# A nanobody against a head-tail connector protein

The target was a head-tail connector protein from Eubacteriales, or possibly one domain of it.

Target sequence: MELIDDAMQYAHAEESKDQVQPLFDAVYAYITNAIEEKDPEKNDNNPIFRLAVKMLFAQWYDDRSQEKGLSKLAFGLRAVIDQIQNGSGGDENAGG

Starting nanobody: EVQLVESGGGLVQAGGSLRLSCVASGITSISSFMAWYRQPPGNERDWVATIVSDILHYADSVKGRFTVSRDNAKNTLYLQMNSLEPEDTATYYCWDRKYRIWGQGTLVTVSS

Co-folded model of the target and the binder:
């Protein structure tokens, strides 16, 4: 299942894929910025990355507000992001 | 039928520049999520850069030397390659995530 379709199903989105594409792109970029691995083919096949994207997409979809979700990262989502960074060879930002 | 066609490759001396183009056809607007990959001769395909809407990511090996841009009016994705090194020699492919398609590639050869 394509990640955007999976995210839409997870969020129970009623809009078309094209209507939510900007939200999905923002979510994808946000999660990618928080991790070391930037290659979309690798990330699209990483179950933990996929979960992080779906969770944040659903949160921002429900909020439907600009930028608020970026400052209110859910506790469970942050733990998932941390696992992605540790699973891909450590956190390069650990020392600052 | 959506198709991607890369162009702009060629032979260039180290330190030179090239601009690659990826023209998308069969669609009314290019996808917001596209990437450049490259395959050096005899090696595996490597990720080069990604554009997602207006957000850009680059592989460490090209950061500061390569720039991705798009022209929505022309349905075209660009890769500006500056300060080319022999290690940049590869076939460059554009990739469209929405349609899950690759172009046929354009060869870049950087001579020392």
């Amino acid at each position: 299942m394509e990640l955007i379709d999976d995210a839409m199903q997870y969020a129970h989105a009623e809009e078309s894929k094209d209507q939510v594409q900007p939200l999905f792109d923002a979510v994808y970029a946000y999660i990618t910025n928080a991790i070391e691995e930037k290659d979309p083919e690798k990330n699209d096949n990483n179950p933990i990355f996929r979960l992080a994207v779906k969770m944040l997409f659903a949160q921002w979809y429900d909020d439907r507000s600009q930028e608020k979700g970026l400052s209110k990262l859910a506790f469970g989502l942050r733990a998932v992001i941390d696992q992605i960074q540790n699973g891909s060879g450590g956190d390069e930002n650990a020392g600052g | 039928e959506v198709q991607l066609v890369e162009s702009g490759g060629g032979l260039v001396q180290a330190g030179g520049s090239l601009r690659l183009s990826c023209v998308a056809s069969g669609i009314t607007s290019i996808s917001s999520f596209m990437a450049w990959y490259r395959q050096p001769p005899g090696n595996e395909r490597d990720w080069v850069a990604t554009i997602v809407s207006d957000i850009l990511h680059y592989a460490d090996s090209v950061k500061g030397r390569f720039t991705v841009s798009r022209d929505n009016a022309k349905n075209t994705l660009y890769l500006q390659m500056n300060s080319l090194e022999p290690e940049d020699t590869a076939t460059y492919y554009c990739w469209d995530r929405k349609y899950r398609i690759w172009g046929q590639g354009t060869l870049v050869t950087v001579s020392s």

The site was a largely helical surface on the target, running from D18 to D44, with E2 alongside. It mixed acidic side chains with the rings of F24, Y28 and P40. Numbering is sequential along each chain, with no antibody scheme, and "position" always refers to the nanobody.

Every structure and binding outcome here was computed, not measured. A script chose the edits, and each mutant was built on and compared with the incumbent, the best design up to that point.

## The helix around target D25 and A29

The first mutant changed S to R at position 32 in CDR1 and I to L at position 55 in CDR2. The serine had hydrogen-bonded to target D25, and the isoleucine had rested on A29. Of the two designs, the better predicted binder was the incumbent. R32 formed a salt bridge with target D25 and touched Q21, but L55 found no steady partner, and contacts from binder V52, H57 and R97 disappeared. The new charge pair apparently could not cover those losses.

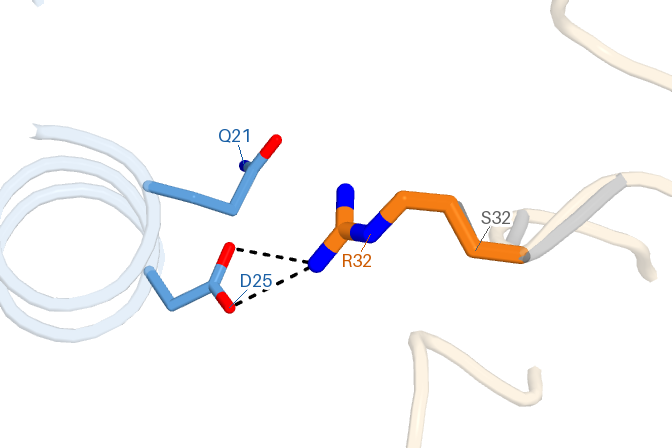
S to R at position 32 near target Q21 and D25, with the old binder laid onto the new pose, the old side chain gray, the new orange and target residues blue. In every panel, a dashed line is a polar contact in that particular model; some don't hold up in repeat predictions, and the text doesn't count them.

Next came I to Q at position 55, over target A29, and R to L at position 97 in CDR3, where arginine had lain against target F24 and paired with D44. With these edits, predicted association deteriorated. Q55 still reached target A29, and L97 met Y28 and D44, but leucine cannot form a salt bridge. Binder R45 also lost its bridge to target E41, so weaker charge pairing was a plausible cause.

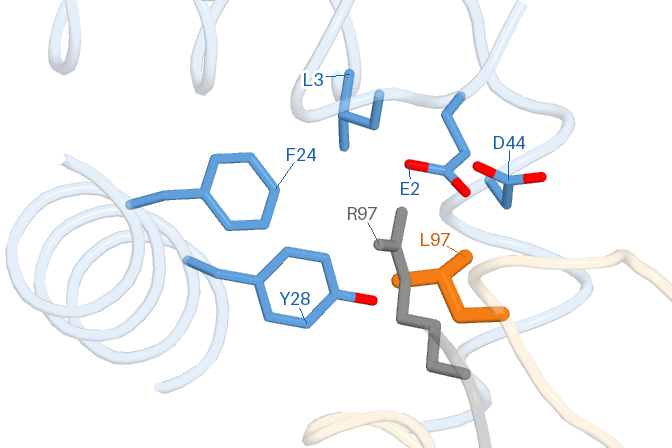
R to L at position 97, with target F24, Y28 and D44.

## The patch at target Y28 and P40

Another mutant carried F to W at position 33, I to K at position 55 and R to S at position 97. The old residues had touched target Y28 and P40, A29, and F24 and D44, respectively. Modelled with the target, it was seemingly a weaker binder. No reliable pose emerged; a bulkier ring or the removal of arginine's charge could have contributed.

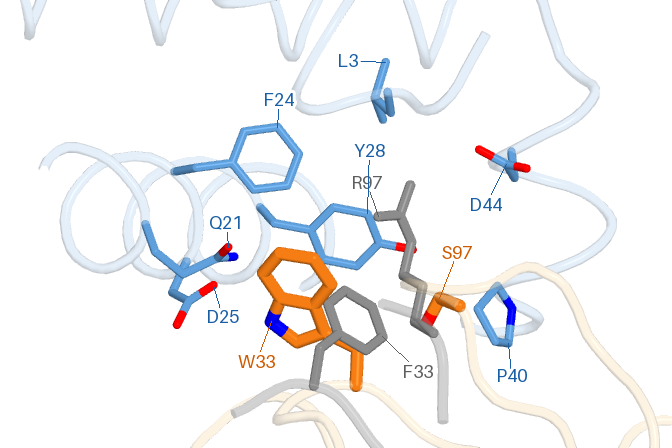
F to W at position 33 and R to S at position 97, with target F24, Y28, P40 and D44.

## The CDR1 and CDR2 face

The edits S to D at position 32, V to A at position 52 and S to W at position 53 all faced target D25, which the old residues had hydrogen-bonded, packed against and grazed, respectively. What followed was a large decline in predicted binding. The complex could not be placed with confidence, although setting one carboxylate beside another was a likely liability.

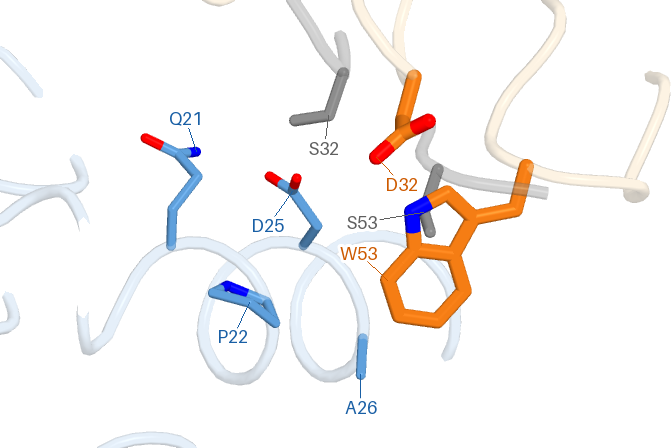
S to W at position 53 and S to D at position 32, with target Q21, P22, D25 and A26.

The next mutant combined F to Y at position 33, S to K at position 53 and H to Q at position 57. Phenylalanine had covered target Y28 and P40, serine had brushed D25, and histidine had contacted T32 and K38 while hydrogen-bonding to N33. It was expected to fall short of the incumbent in binding. Its pose was uncertain, leaving no contacts to explain why.

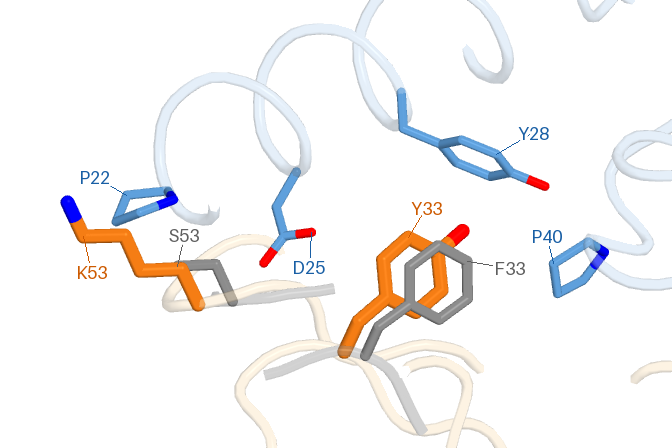
F to Y at position 33 and S to K at position 53, with target D25, Y28 and P40.

Then came S to T at position 53, I to A at position 55 and R to L at position 97, replacing residues that had grazed target D25, touched A29, and engaged F24 and D44. Between mutant and incumbent, the prediction favored the incumbent. No dependable pose was found. As in the earlier leucine mutant, the missing charge opposite target D44 was a suspect.

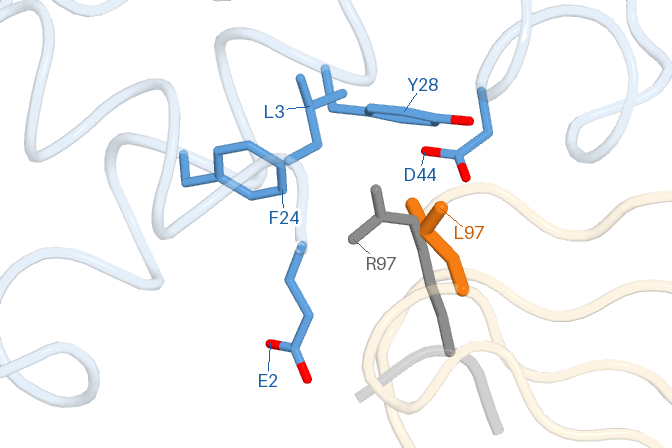
R to L at position 97, beside target F24, Y28 and D44.

A further mutant took S to L at position 32, H to L at position 57 and W to I at position 95. The originals had hydrogen-bonded to target D25, hydrogen-bonded to N33 beside T32 and K38, and packed on P40, respectively. Modelled association deteriorated sharply. The pose was unresolved, but the edits had removed both hydrogen-bonding groups and an aromatic ring suited to lying against proline.

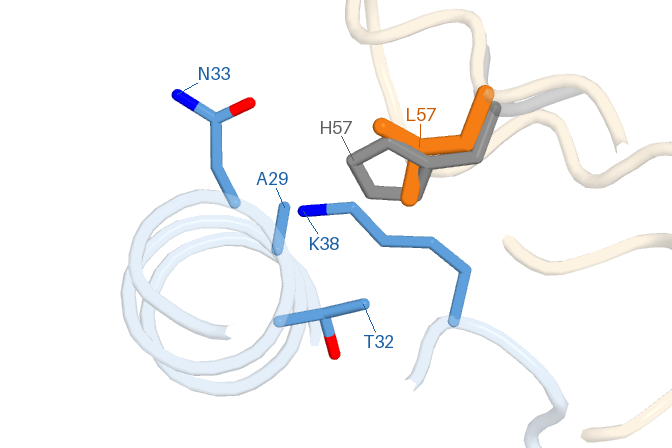
H to L at position 57, with target A29, T32, N33 and K38.

## From target D18 to K38

The next pair was V to I at position 52, which had contacted target D25, and K to Q at position 98, which had formed a salt bridge with target D18. In the modelled complex, this mutant appeared the stronger binder, and it became the incumbent. I52 spanned target D25, Y28 and A29, while Q98 settled against Q21. The extra carbon probably filled space along the helix, though neither edit was tested alone.

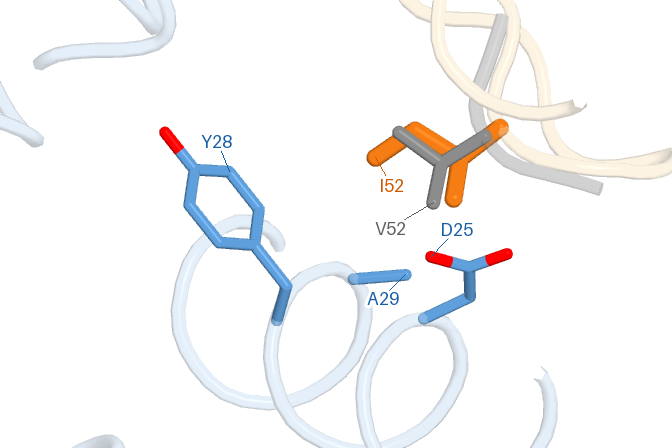
V to I at position 52, with target D25, Y28 and A29.

Onto this design went I to M at position 55, H to Y at position 57 and R to Y at position 97. The old residues had engaged target A29, T32 and N33, and F24 and D44, respectively. The result was a steep drop in predicted binding. The pose shifted: M55 had no steady contact, Y57 only skimmed target N33, and Y97 lay on Y28 with no bridge to D44. Binder Y37 lost its hydrogen bond to target D39, further suggesting that polar anchoring had suffered.

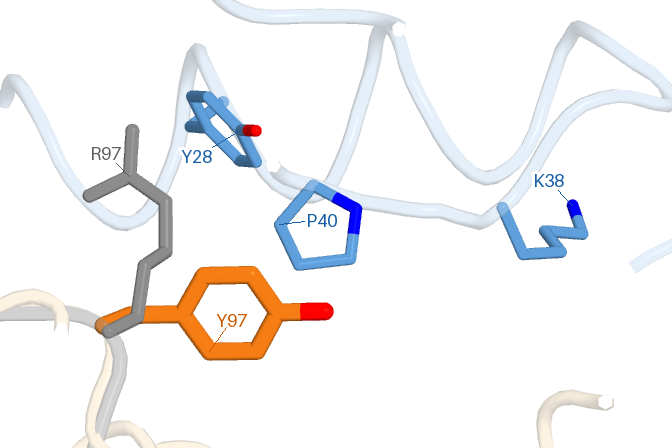
R to Y at position 97 near target Y28, K38 and P40, with the old binder laid onto the new pose.

CDR2 then received S to L at position 53, I to A at position 55 and H to N at position 57. Serine had lacked a steady partner, isoleucine had touched target A29, and histidine had met T32 and N33. This mutant was expected to surpass the incumbent in binding, and all its edits were kept. L53 packed against target D25 and A26, A55 only grazed A29, and N57 met K38. Binder F33 also reached target D25. New nonpolar packing may have outweighed the lost hydrogen bond to target N33.

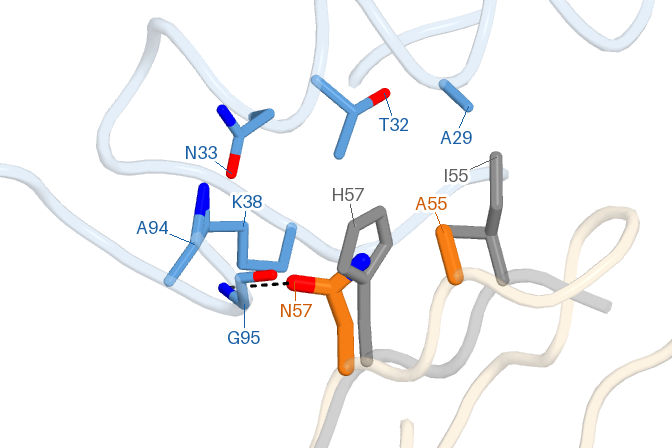
H to N at position 57 and I to A at position 55, with target A29, T32, N33 and K38.

## The flanks at target D25, D44 and E2

The following mutant had I to L at position 30, S to G at position 32 and R to K at position 97. Isoleucine had made no steady contact, serine had hydrogen-bonded to target D25, and arginine had engaged F24 and D44. Of the two designs, the better predicted binder was the mutant, which became the incumbent. K97 kept both partners, including the salt bridge, and added target Y28. L30 stayed unengaged, G32 barely reached target D25, and binder F33 withdrew from it. Lysine's slimmer chain may have fitted better beside the rings, but its share could not be isolated.

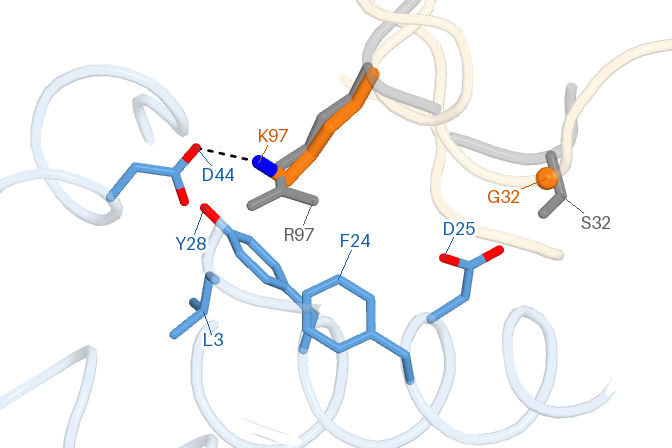
R to K at position 97 and S to G at position 32, with target F24, D25, Y28 and D44.

Next were F to Y at position 33, over target Y28 and P40, and R to V at position 100, which had packed against and paired with target E2. With these edits, predicted association deteriorated greatly. No trustworthy pose remained. Burying a hydroxyl, losing the salt bridge, or both could have been responsible.

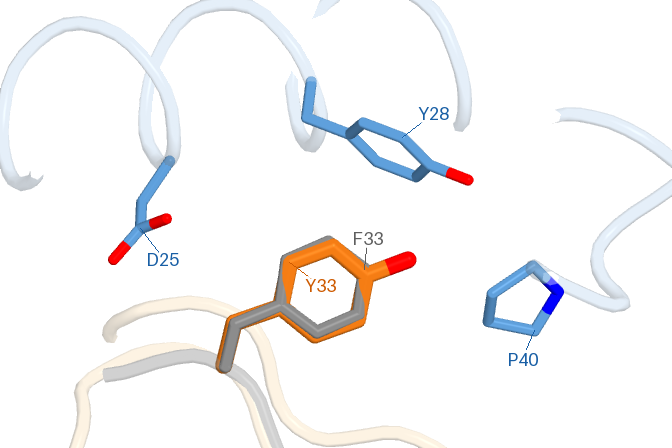
F to Y at position 33 near target D25, Y28 and P40, with the mutant laid onto the earlier design's pose.

Another mutant introduced G to N at position 32, N to L at position 57 and Q to K at position 98, where the old residues had grazed target D25 and touched K38 and Q21, respectively. In the model it seemed a much weaker binder. N32 still barely met target D25, L57 moved to T32, and K98 regained the bridge to D18. Binder T50 left target P40, hinting that central packing mattered more than that outer charge pair.

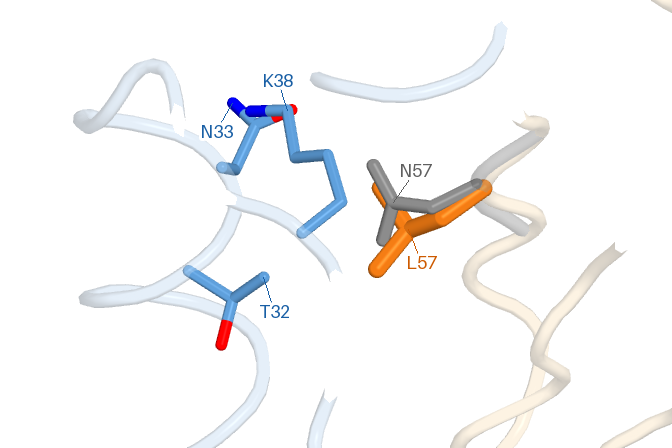
N to L at position 57 near target T32, N33 and K38, with the old binder laid onto the new pose.

## Around target Y28 and A26

Then came F to L at position 33, A to P at position 55 and K to R at position 97. Phenylalanine had covered target Y28 and P40, alanine had brushed A29, and lysine had engaged F24, Y28 and D44. The edits brought a large decline in predicted binding. L33 and R97 kept those neighbors, but the salt bridge vanished and P55 made no steady contact. The pose shifted, with binder T50 leaving target P40 and binder I52 leaving Y28. Proline may have distorted CDR2.

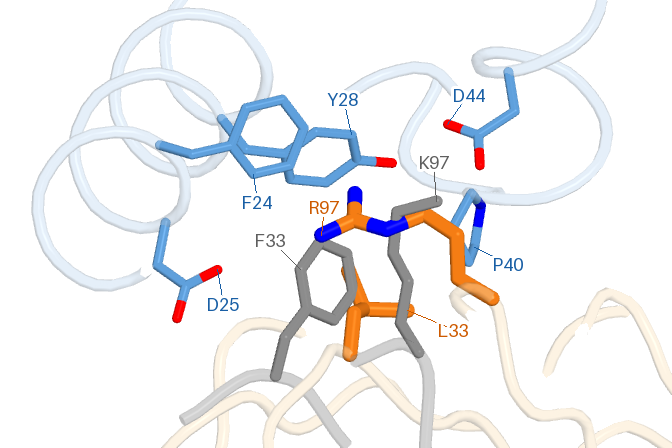
K to R at position 97 and F to L at position 33, with target F24, Y28, P40 and D44.

The next mutant combined F to P at position 33, I to L at position 52 and R to Y at position 100. These had contacted target Y28 and P40, D25, Y28 and A29, and E2, respectively. It was expected to fall far short of the incumbent in binding. P33 only skimmed target D25 and Y28, L52 lost D25, and Y100 had no steady partner. Reduced packing and the missing bridge to target E2 probably both hurt.

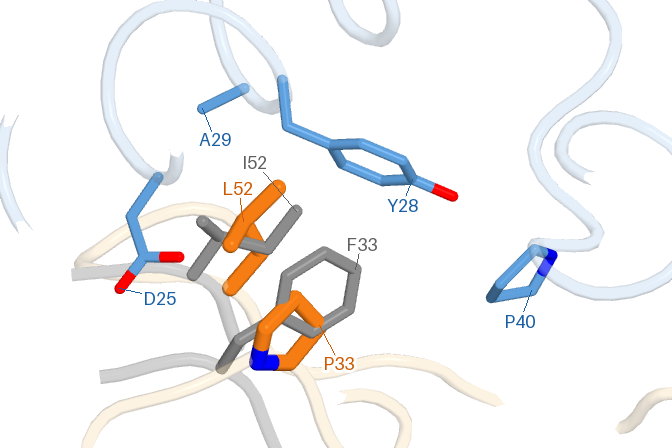
I to L at position 52 and F to P at position 33, with target D25, Y28, A29 and P40.

Another set was G to H at position 32, I to G at position 52 and L to K at position 53. All the old residues had bordered target D25, with isoleucine also covering Y28 and A29, and leucine A26. The better predicted binder was the incumbent, by a wide margin. The mutant had no credible pose, possibly because CDR2 had given up its main hydrophobic side chains.

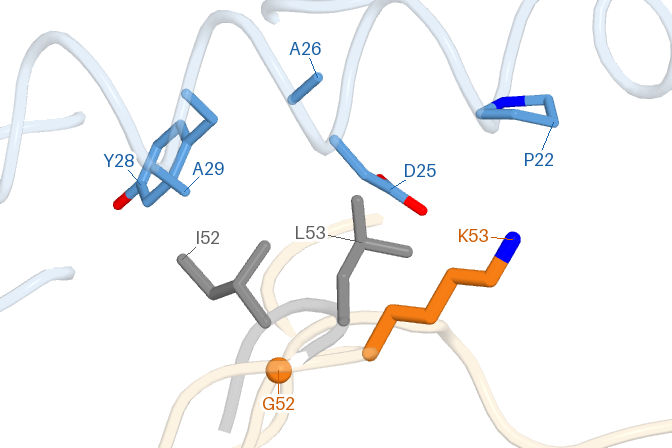
L to K at position 53 and I to G at position 52, with target D25, A26, Y28 and A29.

The edits L to F at position 53 and R to K at position 100 replaced a leucine on target D25 and A26 and an arginine paired with E2. Modelled association deteriorated markedly. Yet F53 kept its partners and added target P22, and K100 preserved the salt bridge. The contacts did not explain this result.

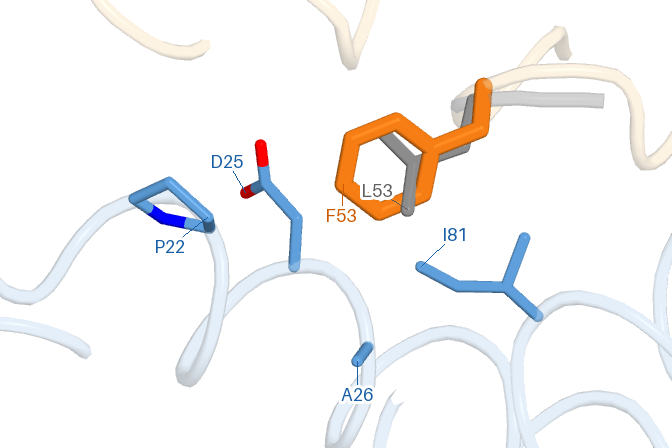
L to F at position 53 near target P22, D25 and A26, with the old binder laid onto the new pose.

## The whole interface

The best design carried L30, G32, I52, L53, A55, N57, K97 and Q98. It was predicted to bind far better than the start, with a confidently modelled interface.

Final nanobody: EVQLVESGGGLVQAGGSLRLSCVASGITSLSGFMAWYRQPPGNERDWVATIILDALNYADSVKGRFTVSRDNAKNTLYLQMNSLEPEDTATYYCWDKQYRIWGQGTLVTVSS

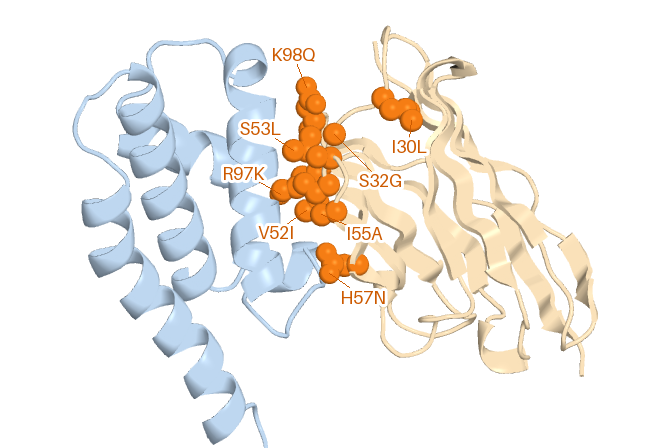
The final complex, with the target pale blue, the binder pale orange and side chains differing from the start as orange spheres.

The predictions favored an aromatic center, with binder F33 on target Y28 and P40, and binder W47, T50 and W95 also surrounding that proline. Framework Y37 hydrogen-bonded to target D39 and the backbone of E41, against which binder W102 packed. These framework residues were never edited, so their importance was inferred from contacts.

Along the target helix from D25 to A29, the predictions favored branched hydrophobic side chains, I52 and L53. On the flanks they favored positive charge, with binder K97 opposite target D44 and binder R100 opposite E2. Small residues sufficed at positions 32 and 55, and neutral amides at 57 and 98.

The changes to avoid were replacing F33 or R100, removing the charge at position 97, and shrinking position 52. Every mutant with one of these had weaker predicted binding, although each carried other edits too. An added salt bridge or a larger ring did not guarantee a better prediction.